Reshaping a minibinder against a Bacteroidota sigma factor

Our target is an RNA polymerase sigma factor from Bacteroidota, or possibly one domain of it: MDEIYIQKVLDGDVQAFRYFLKEYKDMAYTLAISVVKDEFVAQEVVQDAFLKAFGNLQHFNKQSTFRTWFYRIVINESLKRLKRLRNEKIIYGHEDEEAAIDNSMLLNMQKEEQLKMINTALDQLDPRESLALRLFYLEEQNTKTVSELMGVSVANIKVLLFRARKSMLQVCNELIKRSKR

We start from this 71-residue minibinder: MSAKARKYLAKYIMYRRMLDKADDEAEDDDDLSDGEKKKKKARRDRLIVLIMQAEIYYEHYLEEDKKKAKQ

Predicted starting complex, target first:
Amino acid sequence: MDEIYIQKVLDGDVQAFRYFLKEYKDMAYTLAISVVKDEFVAQEVVQDAFLKAFGNLQHFNKQSTFRTWFYRIVINESLKRLKRLRNEKIIYGHEDEEAAIDNSMLLNMQKEEQLKMINTALDQLDPRESLALRLFYLEEQNTKTVSELMGVSVANIKVLLFRARKSMLQVCNELIKRSKR
Amino acid sequence: MSAKARKYLAKYIMYRRMLDKADDEAEDDDDLSDGEKKKKKARRDRLIVLIMQAEIYYEHYLEEDKKKAKQ
């Protein structure tokens, strides 16, 4: 079963990689959480492991099963992340790594166009949600600083940021629909 | 809907919008070298994988929410 989907992906059918995402996500998480012991970090490790497996699939040598090869990637990514966590003195949320990945993709776009799109969507959000997103993502303040600036506990800032991302998604959907008409 | 399901829905829409924009900008492919074309395709394919991941986790956590509501 794995071999069929490996060949489909190698032949250019990117959608075939969904098979691996579904088959291996639970065990990948189990391995990652065993090392990093933090749910947010483990989810990021799993995402990075799948991206690395996808990008390196042509290097899979078939001397081992895909399962063994992929789990080695998960464990290696987990250990690298654990080493970084032990070396850091300031805890940025693991959302900062997702923002870094997103920033890498956004750096391939014109910054002026990116800011215009972001500002349009932010203007349609609830003011507290918009402010939290601006402080955290655009001004790059950590959750402690956002908490102090807005007078809201760190726990509530995390809840507010999550809600704001969902609202942003809804607004972006409406903007996309509007632009296609 | 739980916080985890909402997180992955937000990721899905963000990556979907990035993919749509990248596809709208593909008209300049004829001017790119072979190396630049490969790099652009790799970036696009990574977005597709991210979209699939976000969708799968969204569906996963929706099913968990249903199970918890029945308990």

The site is almost entirely helical. The binder's second helix lies across the target's hydrophobic V14, F17, L21, F50, L51 and F54, with polar R18, K25, Q43 and Q47 alongside, while its first helix reaches the target's E39 and L106. Every structure and binding outcome here comes from computation, not experiment. Each step makes replacements in the best design so far, which we call the parent.

We begin with K11A. With this replacement included, the binder is predicted to track the parent closely. The lysine, in the first helix, only grazes the target's Q47, and alanine makes no lasting contact. The pose moves, but there is apparently little to lose, and we keep the parent.

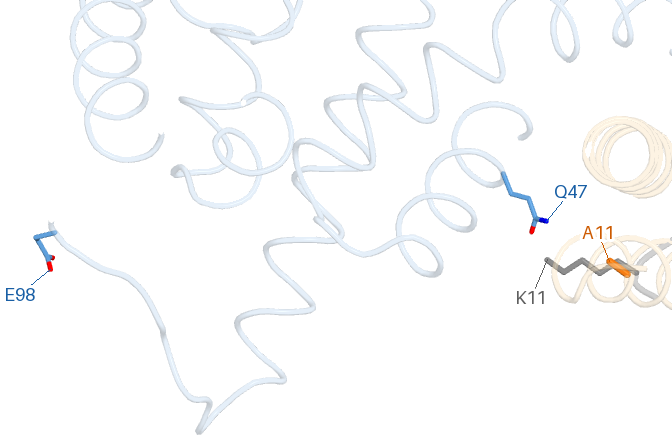
K11A is shown near the target's Q47 and E98, with the old side chain gray, the new one orange and target residues blue. Only one of the repeated predictions is pictured each time, with dashes for its possible hydrogen bonds; the discussion ignores those that don't recur across predictions.

Combining R6L, E25L and E55F yields a binder expected to grip far less firmly than the parent. Of the original residues, only E55 in the second helix engages the target, through a salt bridge to its R18. Phenylalanine cannot pair with that charge, which may explain the loss, although no reliable pose emerges to check this.

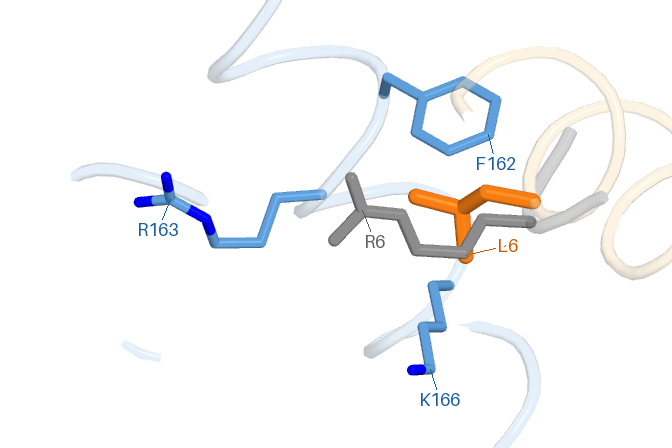
R6L is overlaid on the parent's pose near the target's F162, R163 and K166.

For L9N, A10L and E55M, the prediction is greatly weakened binding. In the parent, L9 brushes the target's L169 and A10 has no regular partner. The variant cannot be placed with confidence, but methionine also removes the charge facing the target's R18, so we have the same suspect.

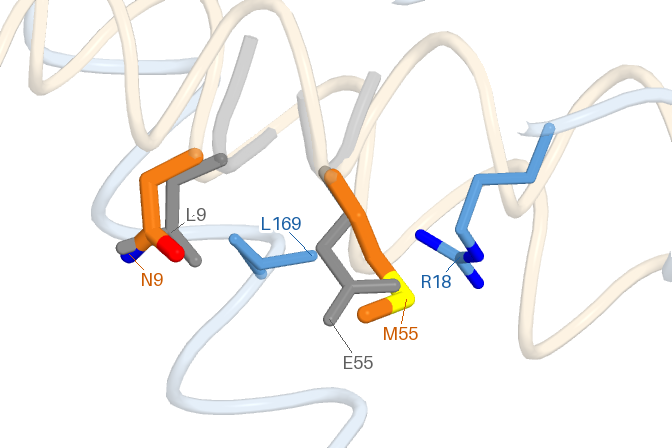
E55M and L9N are overlaid beside the target's R18 and L169.

Binding after L9F is predicted to be about unchanged. The pose shifts, and the faint contact with the target's L169 disappears despite the larger side chain. Extra bulk seems to buy nothing here, so the parent stays.

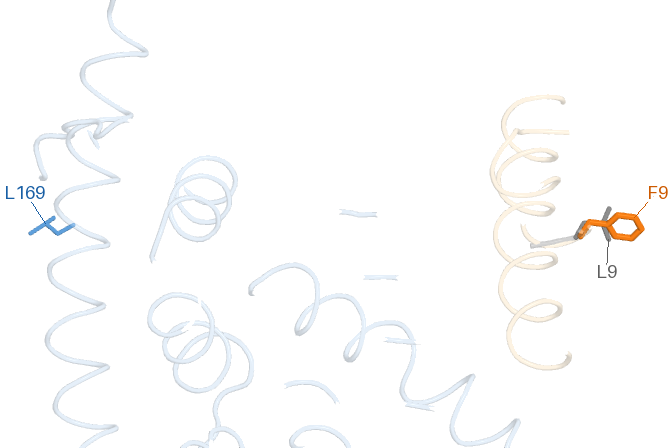
L9F appears with the target's L169.

As long as M18F, L50F and M52V are included together, the binder is expected to fall far short of the parent. There, M18 rests on the target's L106, L50 on its Q47 and L51, and M52 across its V14, Q15, R18 and L21. Short, branched valine probably cannot match methionine's reach, but with three changes and an uncertain pose we cannot assign blame.

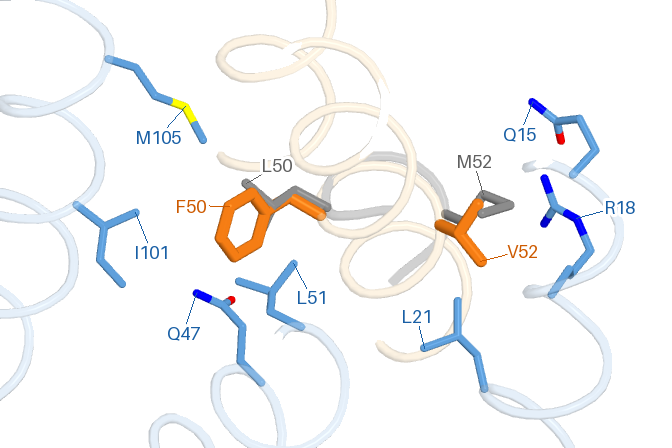
M52V and L50F are overlaid among the target's Q15, R18, L21, Q47 and L51.

The next step, R6F with Y15A and I56V, yields a far looser predicted grip. The parent's R6 makes no stable contact, Y15 skims the target's Q47, and I56 nestles against the target's L21, K22 and K25. Trimming those last two side chains may cost packing, though the variant's position is unresolved.

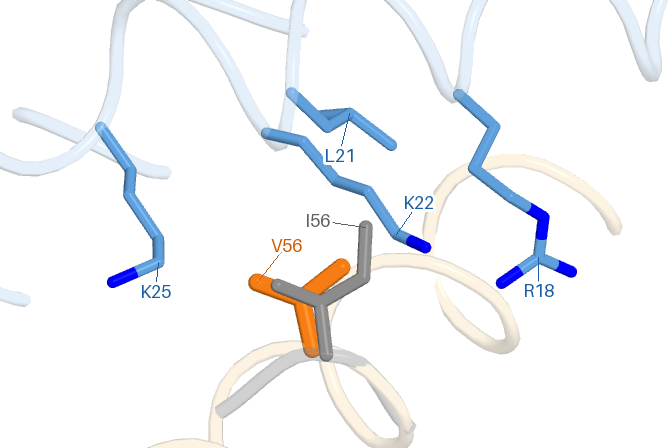
I56V is overlaid against the target's R18, L21, K22 and K25.

For R17Q, R43M and E55K, the computed call is much weaker binding. The parent's R17 only brushes the target's M117 and I176, and its R43 has no steady partner. Lysine at 55, however, would face the target's R18 with a like charge. We have no dependable pose, but every variant that loses E55 has fared badly, always alongside other changes.

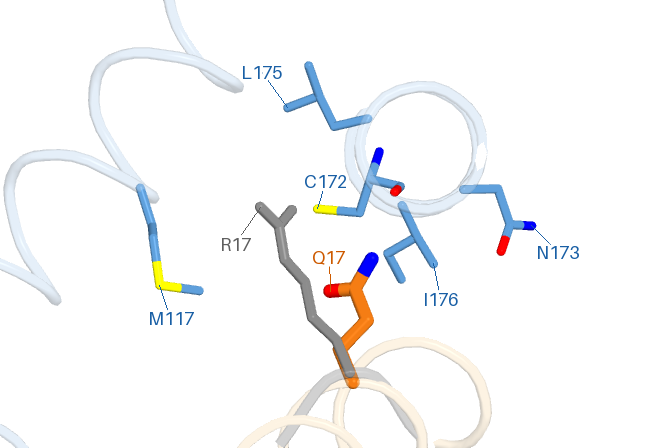
R17Q is overlaid near the target's M117, C172 and I176.

Binding after L50A alone is modelled as essentially unchanged. Leucine lies against the target's Q47 and L51, whereas alanine hardly reaches L51. The pose adjusts, and the binder's Q53 gains a hydrogen bond to the backbone of the target's Q47, perhaps compensating. We do not carry the alanine forward.

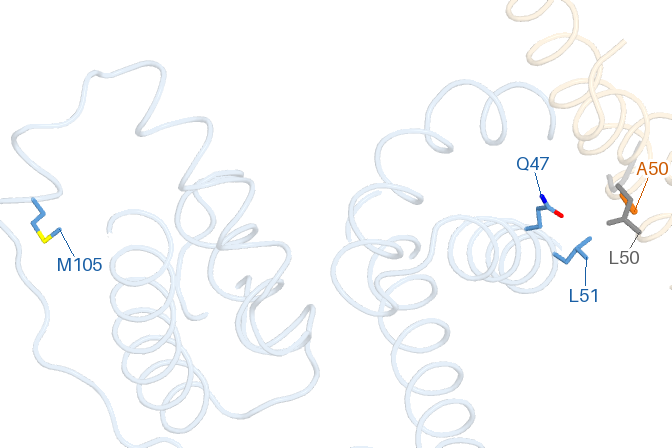
L50A is shown with the target's Q47, L51 and M105.

With D45N, R46Q and L50F included, the binder is predicted to underperform the parent. All three sit in the second helix, where D45 leans on the target's V14 and F54, and R46 lightly meets its L51 and F54. Phenylalanine might crowd the place where leucine meets the target's Q47 and L51, but the pose is uncertain and either other change could matter.

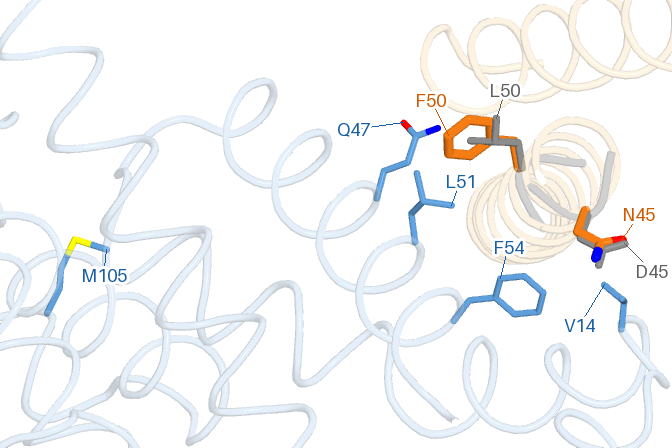
L50F and D45N appear among the target's V14, Q47, L51 and F54.

V49A by itself yields a binder predicted to hold far less firmly, and this time we can name the cause. Valine sits against the target's F17, L51 and F54. Alanine presumably leaves that hydrophobic patch underfilled, and the model finds no convincing way to seat the binder. Notice the contrast with neighboring L50, which tolerates alanine.

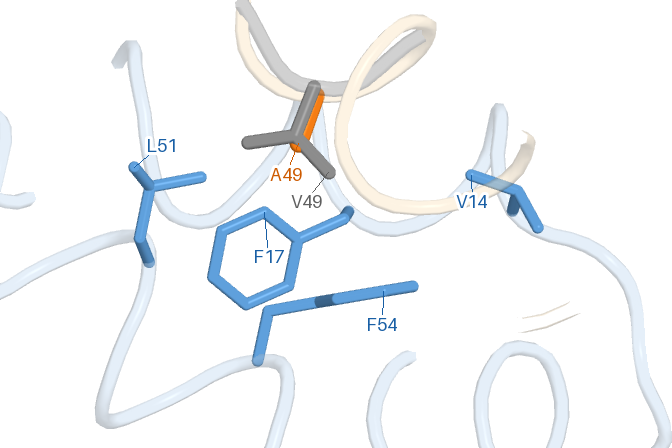
V49A is overlaid against the target's V14, F17, L51 and F54.

For L9I, R17A and D20E, the prediction is sharply weakened binding. These first-helix positions make only glancing contacts in the parent: L9 with the target's L169, R17 with its M117 and I176, and D20 with its I176 and K180. The variant has no trustworthy pose, and those contacts do not explain so large a loss.

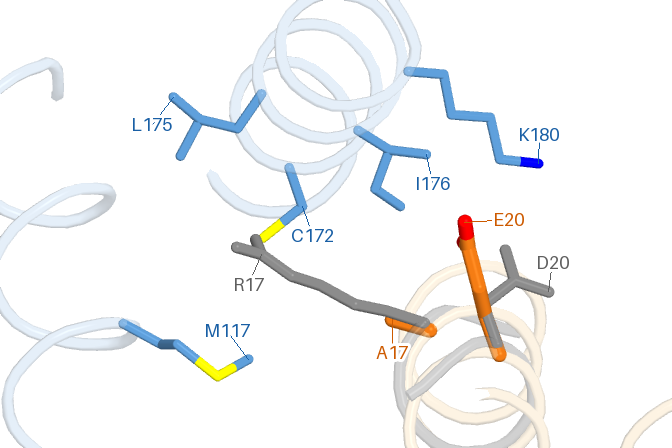
R17A and D20E are overlaid near the target's M117, I176 and K180.

Binding after Y15F, K21L and M52P is expected to be greatly reduced. The binder's Y15 scarcely meets the target and its K21 makes no lasting contact, so suspicion falls on M52P. Proline would give up methionine's broad packing and, lacking a backbone amide hydrogen, could disrupt the second helix. Without a reliable pose, that remains an inference.

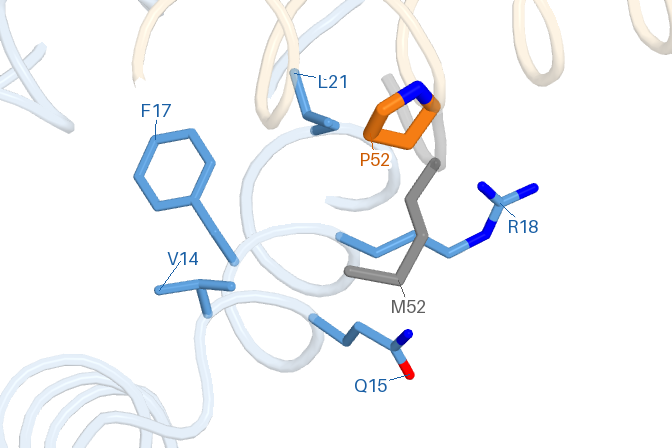
M52P is shown with the target's V14, Q15, R18 and L21.

As long as it carries A10V, L47Y and V49E, the binder is predicted to trail the parent badly. Neither A10 nor L47 steadily touches the target in the parent, but V49E would push a charge toward the target's F17, L51 and F54. The pose is unresolved, though the result fits the need for hydrophobic bulk suggested by V49A.

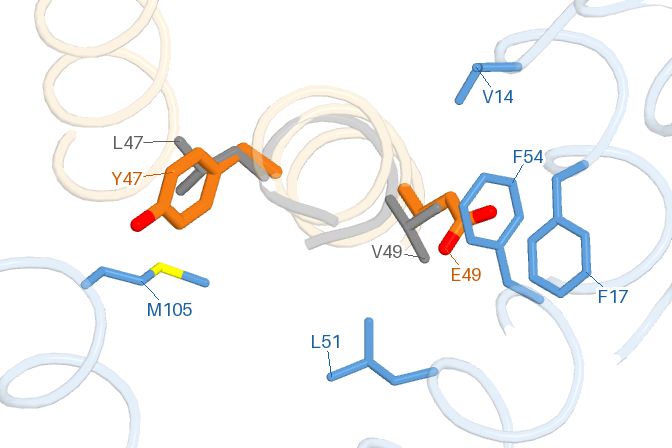
V49E and L47Y are overlaid near the target's F17, L51, F54 and M105.

Q53F alone yields a binder predicted to grip far more firmly than the parent. Glutamine, in the second helix, lies against the target's L21, Q47 and F50, while phenylalanine meets its V46, Q47 and F50. An aromatic ring probably suits this largely nonpolar surface better than an amide, which is costly to pull out of water. The binder's K7 also gains a hydrogen bond to the target's Q43. This variant becomes the parent.

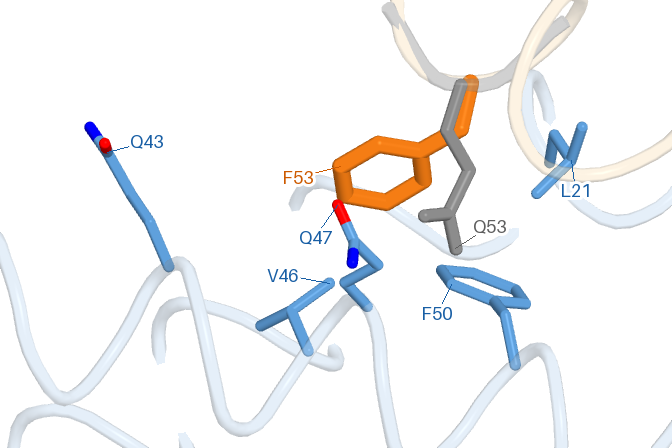
Q53F is shown among the target's L21, V46, Q47 and F50, with the old binder overlaid on the new pose.

For M18K, D45E and F53M, the computed call is weaker binding than the new parent's. Binder position 18 has no steady contact before or after, and E45 keeps the packing against the target's V14 and F54. M53 meets the target's L21, Q47 and F50 but not V46, the pose shifts, and the binder's K7 loses its hydrogen bond. Losing the rigid ring is the likeliest cause, though this step does not isolate it. We keep F53.

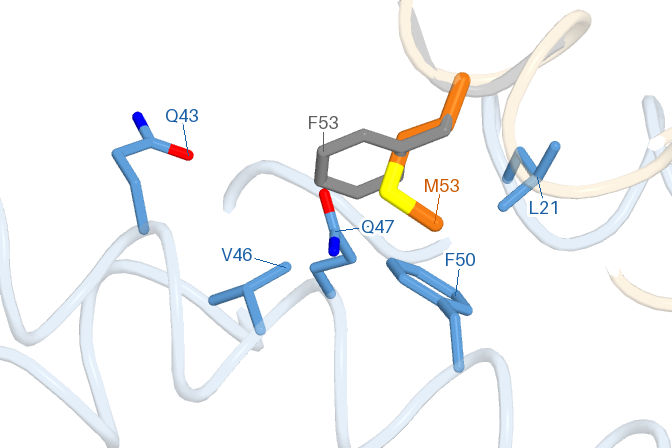
F53M appears with the target's L21, V46, Q47 and F50.

Binding after I51T, Y57M and K67R is predicted to improve. All three lie in the second helix, where positions 51 and 67 make no stable contact either way, and methionine touches the target's K25 more lightly than tyrosine does. The gains are elsewhere: the binder's K11 settles against the target's L107, Y15 hydrogen-bonds to the target's N103, and E59 forms a salt bridge with the target's K166. Meanwhile the binder's M52 lets go of the target's V14. The benefit looks indirect, and no single replacement can claim it. All three pass into the parent.

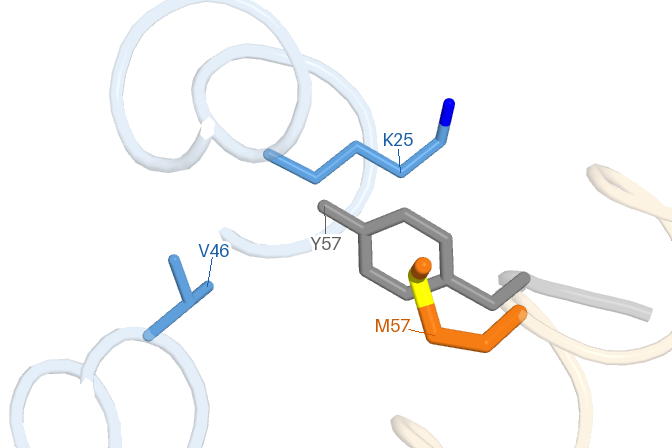
Y57M is shown beside the target's K25 and V46.

With R17L, I56W and Y61L included, the binder is expected to fall far below that parent. There, R17 rests on the target's I176, I56 fits against its L21, K22 and K25, and Y61 hydrogen-bonds to its Q43. Tryptophan may be too bulky, and leucine cannot supply tyrosine's hydroxyl. No dependable pose separates these explanations, and the parent stands.

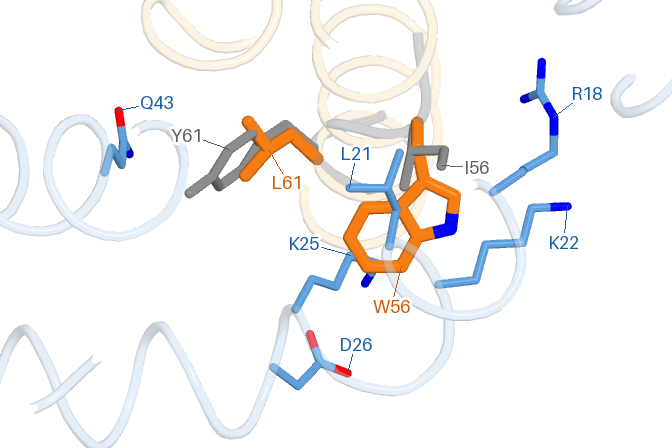
I56W and Y61L are overlaid near the target's L21, K22, K25 and Q43.

The best design overall carries I51T, Q53F, Y57M and K67R, has a confidently modelled interface, and is predicted to bind far better than the start: MSAKARKYLAKYIMYRRMLDKADDEAEDDDDLSDGEKKKKKARRDRLIVLTMFAEIMYEHYLEEDKRKAKQ

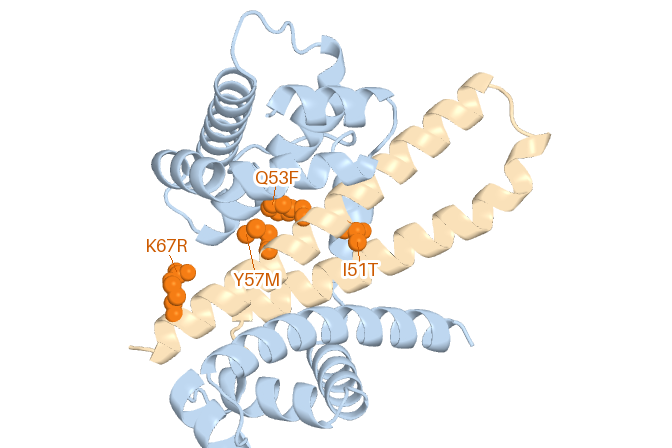
The whole complex shows the target in pale blue and the binder in pale orange, with I51T, Q53F, Y57M and K67R as orange spheres.

So what does this target want? The predictions favor a hydrophobic face on the binder's second helix, above all an aromatic ring at 53 against the target's V46, Q47 and F50, and valine at 49 against its F17, L51 and F54. Single replacements support both. Combined replacements suggest, less firmly, keeping a long hydrophobic side chain at 52, isoleucine at 56, an acid at 55 for the target's R18, and tyrosine at 61 for its Q43. Around that core, the final model adds polar links from the binder's K7, Y15 and E59 to the target's Q43, N103 and K166, respectively.

Binder positions 9, 11 and 50 each tolerate the single replacement tried in the starting design. What the predictions disfavor most clearly is shrinking V49. They also caution against a charge at 49, proline or valine at 52, giving up the ring at 53, resizing I56, and removing or reversing the charge of E55.